# Designing a minibinder for an Intrasporangiaceae anti-anti-sigma factor

Target, an anti-anti-sigma factor from Intrasporangiaceae: MHDFSVGLSTDRGVAHVRLAGELDLAASDLFEPVVGQVLWLGVPRVWVELDRLWFCDVAGVRQLVDAYQRWREHGLAVGLRGARSPVRQVFTLTGHGHLLGVPSTDL

Starting binder: SSEETPEPFREKLIEFLDQVAERIAIGRGDGDAAQIKREATRLALRLLEENEDNEEVREIIAERLIVFDAAVTRIIRRRRRRRRRR

In silico complex, binder last:
Amino acid sequence: MHDFSVGLSTDRGVAHVRLAGELDLAASDLFEPVVGQVLWLGVPRVWVELDRLWFCDVAGVRQLVDAYQRWREHGLAVGLRGARSPVRQVFTLTGHGHLLGVPSTDL
Amino acid sequence: SSEETPEPFREKLIEFLDQVAERIAIGRGDGDAAQIKREATRLALRLLEENEDNEEVREIIAERLIVFDAAVTRIIRRRRRRRRRR
């Protein structure tokens, strides 16, 4: 059983992409259009909110990394935040942990 | 000191992942493949936690999961292309 959703909103020149559920290969049908929509917005910054994502696999991380790179290539400042286990662990396992920033409980 | 050698653990993990990939390749549906990728990911993360003091084993676990995921992803994509070509 697969459960994934993505939302897009803007606030004061920042796009917020909110992911929820399970990020895997099946998510591409919902996620890829949003990647393009962010480019059409013409905003200088994107925050990807991962706090409602409770699972991802290697293919899922790859989709996020590809989106990150595509937005960066078009000049956007991009940040990923809110990732928790096990999502953070899969990013680390694939060598992309550096994209996630510092966990909020680091204090 | 390491009482458990990486060789037997490595062999079990590889065998499990290879057997799973073969079952998927023989024509199971996408739902089975997605569930199996999820279970393999959760297994690998548990094994990483259980072996946090053994870098060689941790590297093997990570490498094998990545290879497994790519292989299963390719199978799922090939099945999707066949359905869309109708």

All structures here are predictions, and effects on binding are computed from them, not measured.

## The hydrophobic patch and its acidic rim

Problem: Binder Ala62 rests on target Leu93. Binder Asp69 hydrogen-bonds to the backbone of target Val58 and Ala59, close to target Asp57. What follows from changing alanine 62 to aspartate and aspartate 69 to leucine?

Solution: The mutant is computed to be highly unfavorable, and the starting binder remains the template. No reliable binding mode emerges. Leucine removes a clash of like charges but cannot make the hydrogen bonds, while Asp62 would put charge against a hydrophobic surface. Either could be responsible.

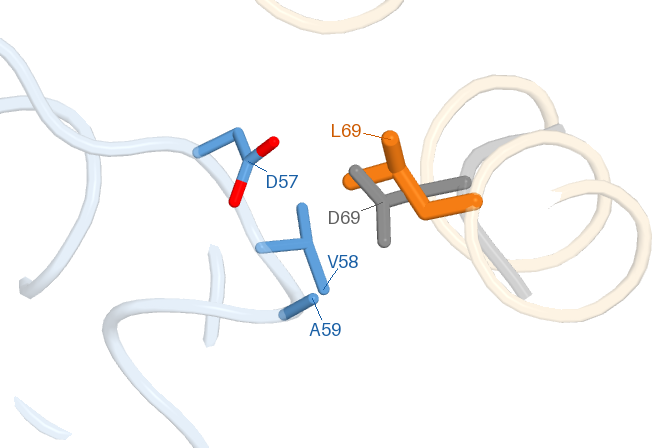
Aspartate 69 to leucine, overlaid on the template's pose near target Asp57, Val58 and Ala59, with the old side chain gray, the new one orange and target residues blue. The close-ups each come from a single predicted structure, whose polar contacts are dashed; some don't hold up in repeat predictions, and the text doesn't count them.

Problem: Binder Ala34 has no consistent partner, and Ala62 touches target Leu93. How does the design fare with alanine 34 to arginine and alanine 62 to serine?

Solution: It is superior by the score and becomes the template, carrying both replacements forward. Arg34 forms salt bridges with target Asp3, Glu22 and Asp24 and lies against Ala26, while Ser62 still meets Leu93. A long, positive side chain plausibly suits this acidic cluster, though its effect is not isolated.

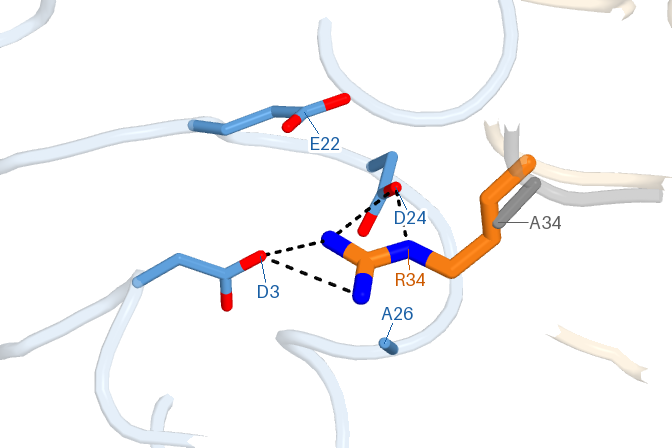
Alanine 34 to arginine, with target Asp3, Glu22, Asp24 and Ala26.

Problem: Binder Leu45 sits against target Pro86, Gln89 and Val90, and binder Arg84 pairs with target Asp29. What about leucine 45 to phenylalanine with arginine 84 to lysine?

Solution: This is expected to hurt greatly. Phe45 touches target Val90 and Leu93 but leaves Pro86 and Gln89, and binder Leu48 loses Leu93. Lys84 holds no partner. The ring may fit poorly, and the missing salt bridge may add to the cost.

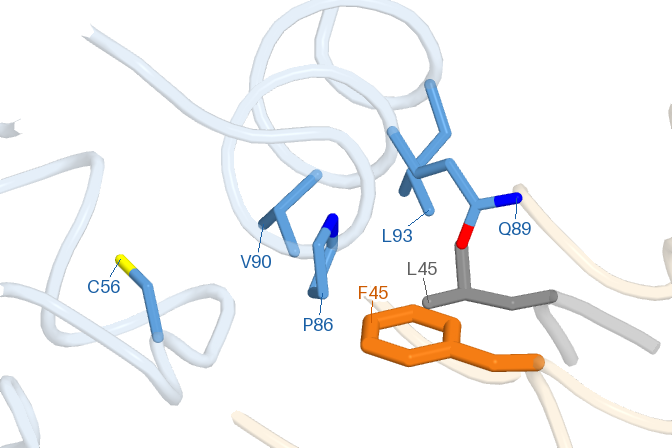
Leucine 45 to phenylalanine, with target Pro86, Gln89, Val90 and Leu93.

Problem: Binder Arg34 engages the acidic cluster, whereas Arg80 only grazes target Leu25. What is the effect of arginine 34 to isoleucine and arginine 80 to leucine?

Solution: The mutant is inferior by the score. Ile34 lies against target Asp24 and Ala26 but cannot form salt bridges, a likely source of the loss. Leu80 finds no lasting contact, and binder Ile66 slips off target Val58.

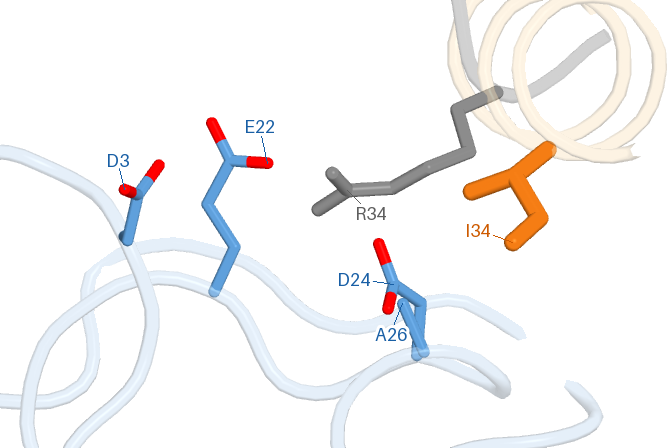
Arginine 34 to isoleucine, with target Asp3, Glu22, Asp24 and Ala26.

Problem: Binder Thr73 contacts target Leu25, and Arg34 has its three salt bridges. What do arginine 34 to aspartate and threonine 73 to methionine do?

Solution: They are computed to be very unfavorable, leaving the binder's placement uncertain. Aspartate would probably be repelled by the acidic cluster, and the longer methionine might crowd Leu25.

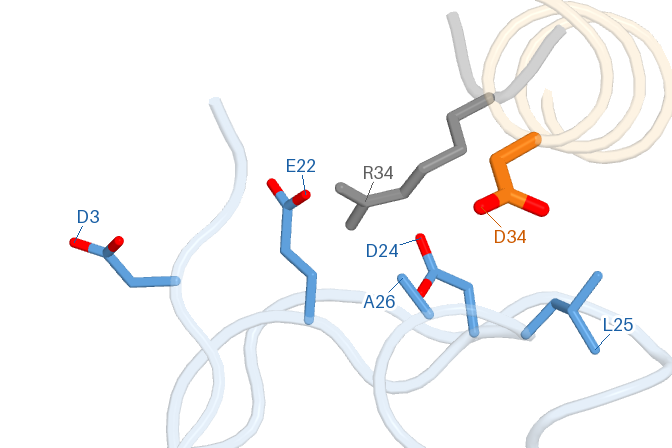
Arginine 34 to aspartate, with target Asp3, Glu22, Asp24, Leu25 and Ala26.

Problem: Binder Ile76 also leans on target Leu25. What happens if isoleucine 76 to asparagine accompanies arginine 34 to leucine, at the acidic cluster?

Solution: The pair is expected to hurt badly. Leu34 only brushes target Asp24 and Ala26, while Asn76 stays on Leu25. The binder shifts, and its Leu65 and Ile66 leave target Val58. New salt bridges, from binder Arg42 to target Glu22 and binder Asp69 to target Arg62, apparently cannot make up for the lost charge pairing and packing.

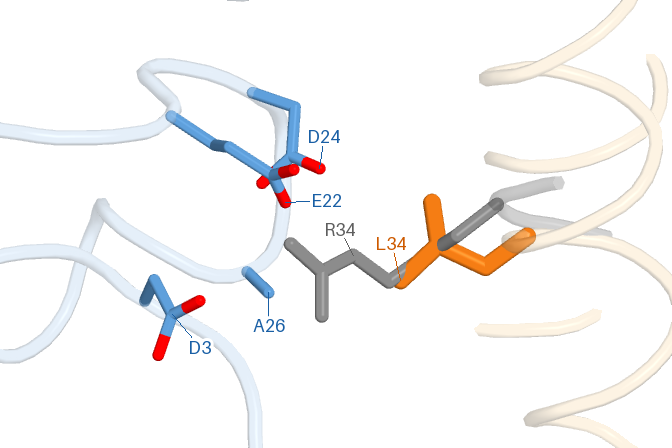
Arginine 34 to leucine, with target Asp3, Glu22, Asp24 and Ala26.

Problem: Binder Leu65 spans target Val58 and Leu93, and Leu45 covers Pro86, Gln89 and Val90. How do leucine 45 to phenylalanine and leucine 65 to isoleucine compare with the template?

Solution: The result is far inferior by the score. Phe45 retains only target Val90 and Ile65 only Leu93, although binder Asp69 gains a hydrogen bond to the target's Val58 backbone. Both replacements are hydrophobic, so shape probably matters here as well as polarity.

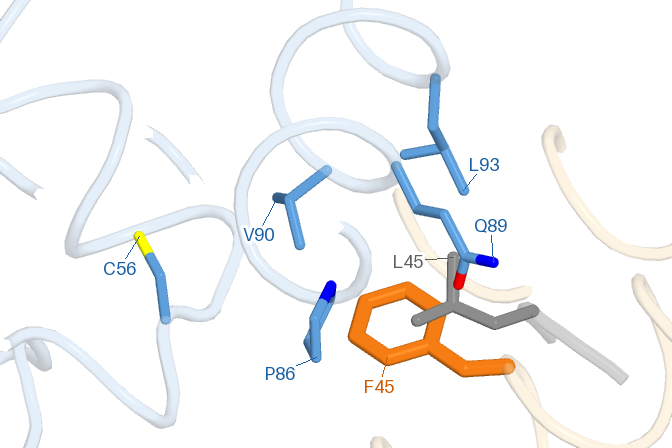
Leucine 45 to phenylalanine, with target Pro86, Gln89, Val90 and Leu93.

## Around target Leu93 and Leu25

Problem: Binder Ala44 is just within reach of target Leu93, and Arg34 bridges the target's acids. What comes of arginine 34 to glutamine and alanine 44 to tryptophan?

Solution: A large unfavorable effect is computed. Gln34 skims target Asp24, Leu25 and Ala26, and Trp44 settles on no target residue. Binder Arg38 and Arg42 pick up salt bridges, but Leu48 loses target Leu93, and Leu65 and Ile66 lose target Val58. Glutamine lacks arginine's charge, and the bulky tryptophan may disturb the packing.

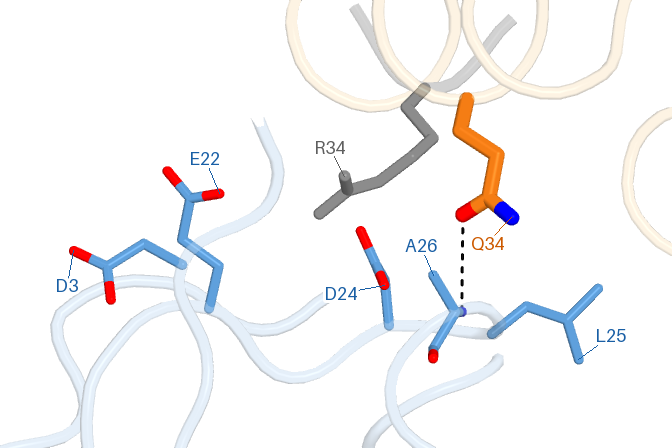
Arginine 34 to glutamine, with target Asp3, Glu22, Asp24, Leu25 and Ala26.

Problem: Binder Ala44 and Arg80 make only glancing contact, with target Leu93 and Leu25 respectively. What is predicted for alanine 44 to arginine and arginine 80 to methionine?

Solution: The replacements are expected to hurt severely, and no dependable complex is modelled. Such faint original contacts do not explain this. Position 44 may have little room, since both large residues tried there appear in poor mutants.

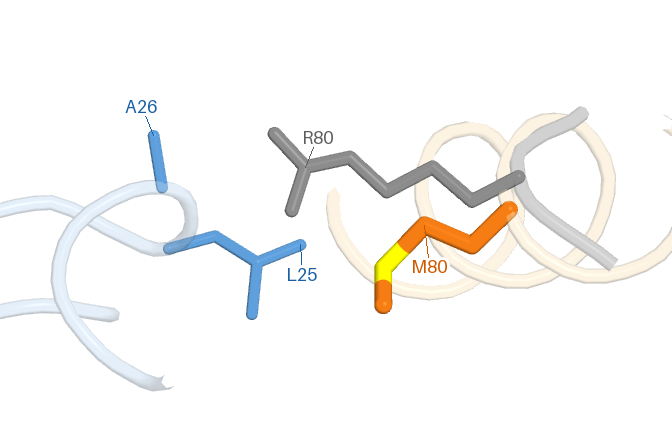
Arginine 80 to methionine, overlaid on the template's pose near target Leu25 and Ala26.

Problem: Binder Leu48 lies on target Leu93, and Arg80 at the fringe of Leu25. Where do leucine 48 to tyrosine and arginine 80 to alanine leave the design?

Solution: The mutant is about level by the score, so the template stays. Tyr48 keeps the Leu93 contact, and Ala80 has no steady partner. Binder Ser62 gains a hydrogen bond to the Leu93 backbone, while Arg34 leaves target Ala26. Position 48 seems to accept a ring, and Arg80 looks dispensable, unless the two effects cancel.

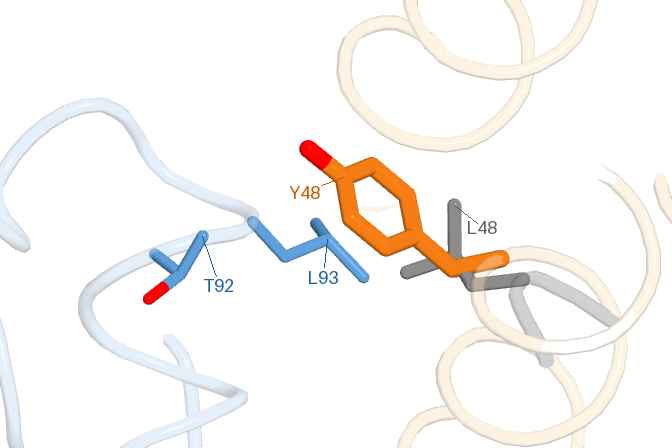
Leucine 48 to tyrosine, with target Thr92 and Leu93.

Problem: Binder Ile76 touches target Leu25, and Arg84 forms a salt bridge with target Asp29. What should we expect from isoleucine 76 to serine and arginine 84 to glutamate?

Solution: The combination is computed to be unfavorable. Neither new residue holds a target contact. Serine is probably too small to cover Leu25, and glutamate carries the same charge as Asp29.

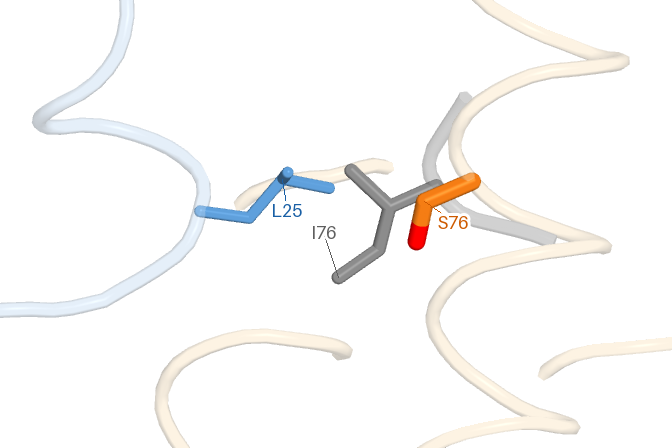
Isoleucine 76 to serine, with target Leu25.

## Target Phe55 and the surrounding surface

Problem: Binder Arg42 rests against target Phe55, while binder Val57 has no regular target contact. How do arginine 42 to leucine and valine 57 to isoleucine perform?

Solution: They are expected to help, and both enter the template. Leu42 touches target Pro86 as well as Phe55, and these nonpolar rings plausibly prefer leucine to a charged neighbor. Ile57 remains off the interface, though an indirect contribution is possible.

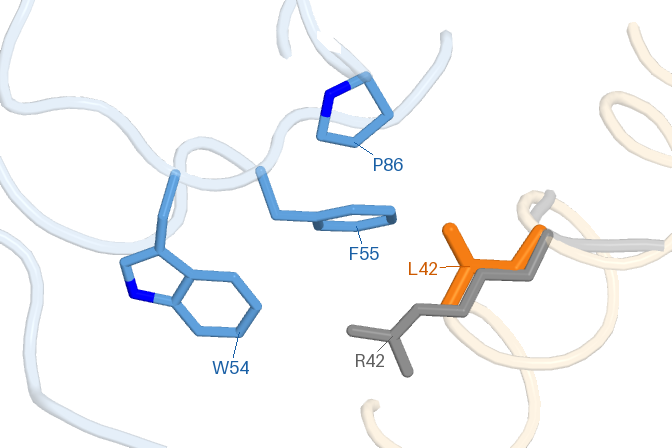
Arginine 42 to leucine, with target Trp54, Phe55 and Pro86.

Problem: In this template, binder Arg34 pairs with target Glu22 and Asp24, and Asp69 hydrogen-bonds to the target's Ala59 backbone. What results from arginine 34 to lysine and aspartate 69 to asparagine?

Solution: The mutant is markedly inferior by the score, with no trustworthy docked arrangement. Lysine keeps the charge but lacks arginine's broad, forked tip. Asparagine keeps the shape but may accept backbone hydrogen bonds less strongly. Either difference could matter.

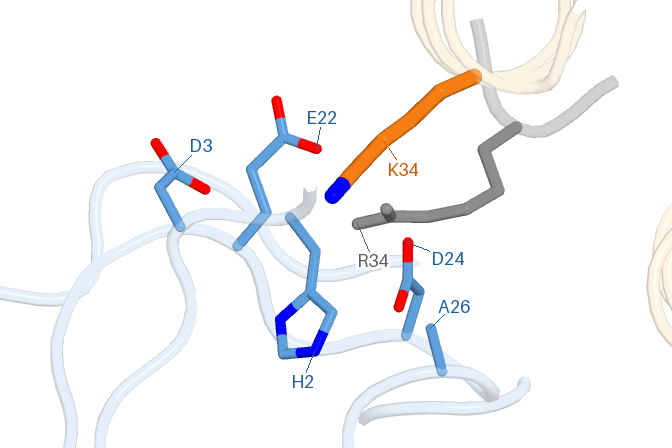
Arginine 34 to lysine, with target Asp3, Glu22, Asp24 and Ala26.

Problem: Neither Pro8, in the binder's first helix, nor Arg58, in its third, consistently touches the target. What is the effect of proline 8 to arginine and arginine 58 to valine?

Solution: The change is computed to be favorable, and this mutant becomes the template. Neither new residue makes steady target contact, but binder Asp69 gains a hydrogen bond to the backbone of target Val58. Direct contacts at the two positions do not explain the gain, which may reflect a subtle adjustment of the binder's helices.

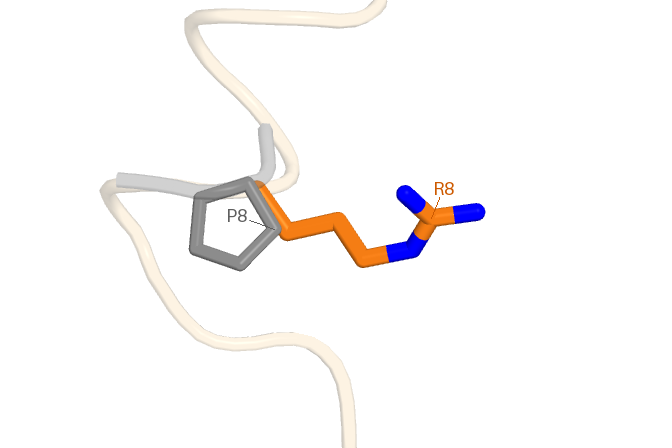
Proline 8 to arginine, with no target residue near enough to be drawn.

Problem: Binder Leu45 now contacts target Gln89 and Val90, and Asp69 bonds to the backbone of both Val58 and Ala59. What about leucine 45 to isoleucine and aspartate 69 to isoleucine?

Solution: This is expected to hurt substantially, and the prediction settles on no clear binding mode. Every mutant replacing Asp69 shares that fate, suggesting that its hydrogen bonds outweigh repulsion from target Asp57. Each also carries another replacement, however, and here the branching of Ile45 may spoil the fit.

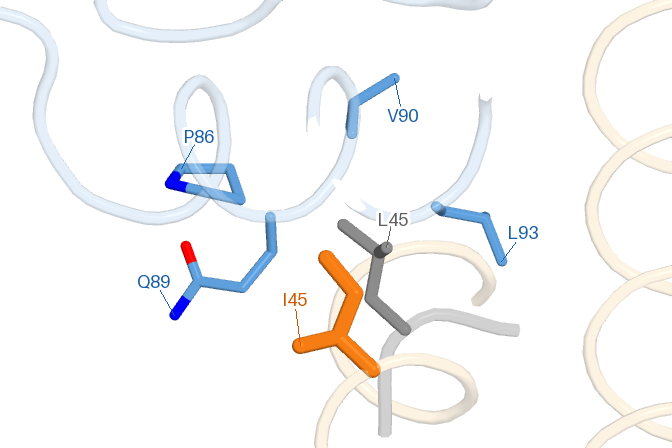
Leucine 45 to isoleucine, with target Pro86, Gln89, Val90 and Leu93.

Problem: Binder Leu65 still spans target Val58 and Leu93, while Arg84 now scarcely reaches target Asp29. How do leucine 65 to alanine and arginine 84 to glutamine fare?

Solution: They are computed to be strongly unfavorable, yielding no credible complex. Since Arg84 is already marginal, the likelier cause is the gap that alanine would leave between two hydrophobic target residues.

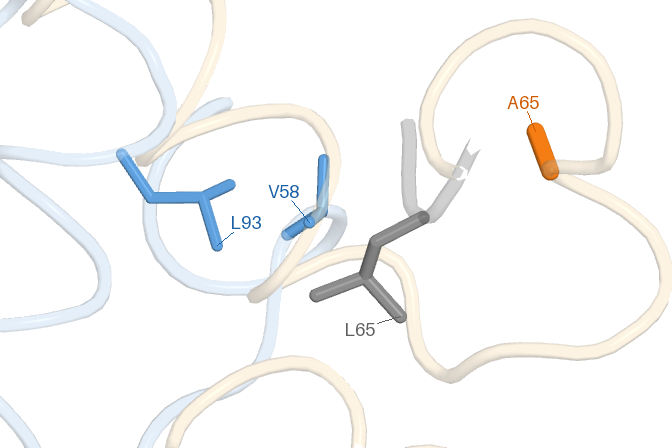
Leucine 65 to alanine, overlaid on the template's pose near target Val58 and Leu93.

## What the target wants

The best design is the template carrying Arg8, Arg34, Leu42, Ile57, Val58 and Ser62. It is far superior to the starting binder by the score, and its interface is predicted with confidence.

Its sequence: SSEETPERFREKLIEFLDQVAERIAIGRGDGDARQIKREATLLALRLLEENEDNEEIVEIISERLIVFDAAVTRIIRRRRRRRRRR

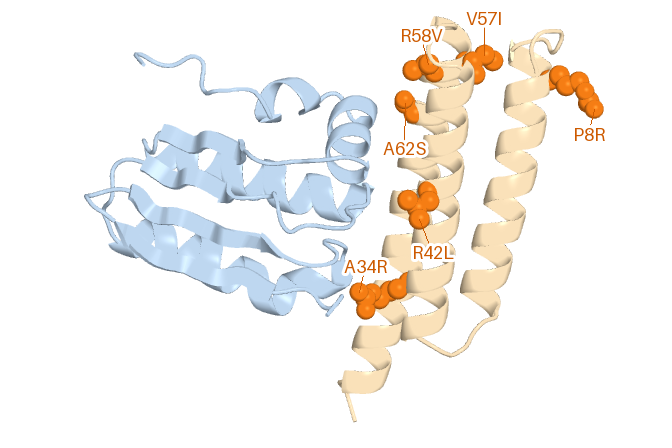
The whole final complex, with the target pale blue, the binder pale orange and side chains that differ from the start as orange spheres.

Because replacements come in pairs, preferences at single positions are inferences. The predictions favor positive residues on the binder's second helix facing the target's acids: Arg34 at Asp24, Lys37 at Asp57 and Arg38 at Glu22. At position 34, no alternative tried appears in a mutant that matches the arginine template.

They also favor closely fitted hydrophobic side chains. Binder Leu42 joins Thr41 on target Phe55 and reaches Pro86, while Leu45 meets Gln89 and Val90. Binder Leu48, Ser62, Leu65 and Ile66 surround target Leu93, with the last two also covering Val58. Binder Thr73, Ile76 and Arg77 line target Leu25. Within this packing, aspartate is preferred at binder position 69, where it can hydrogen-bond to the target backbone at Val58 and Ala59.

The predictions argue against removing Arg34 or Asp69, reshaping Leu45 or Leu65, enlarging Ala44, and putting small polar residues at binder position 76. Binder positions 48 and 80 appear more forgiving.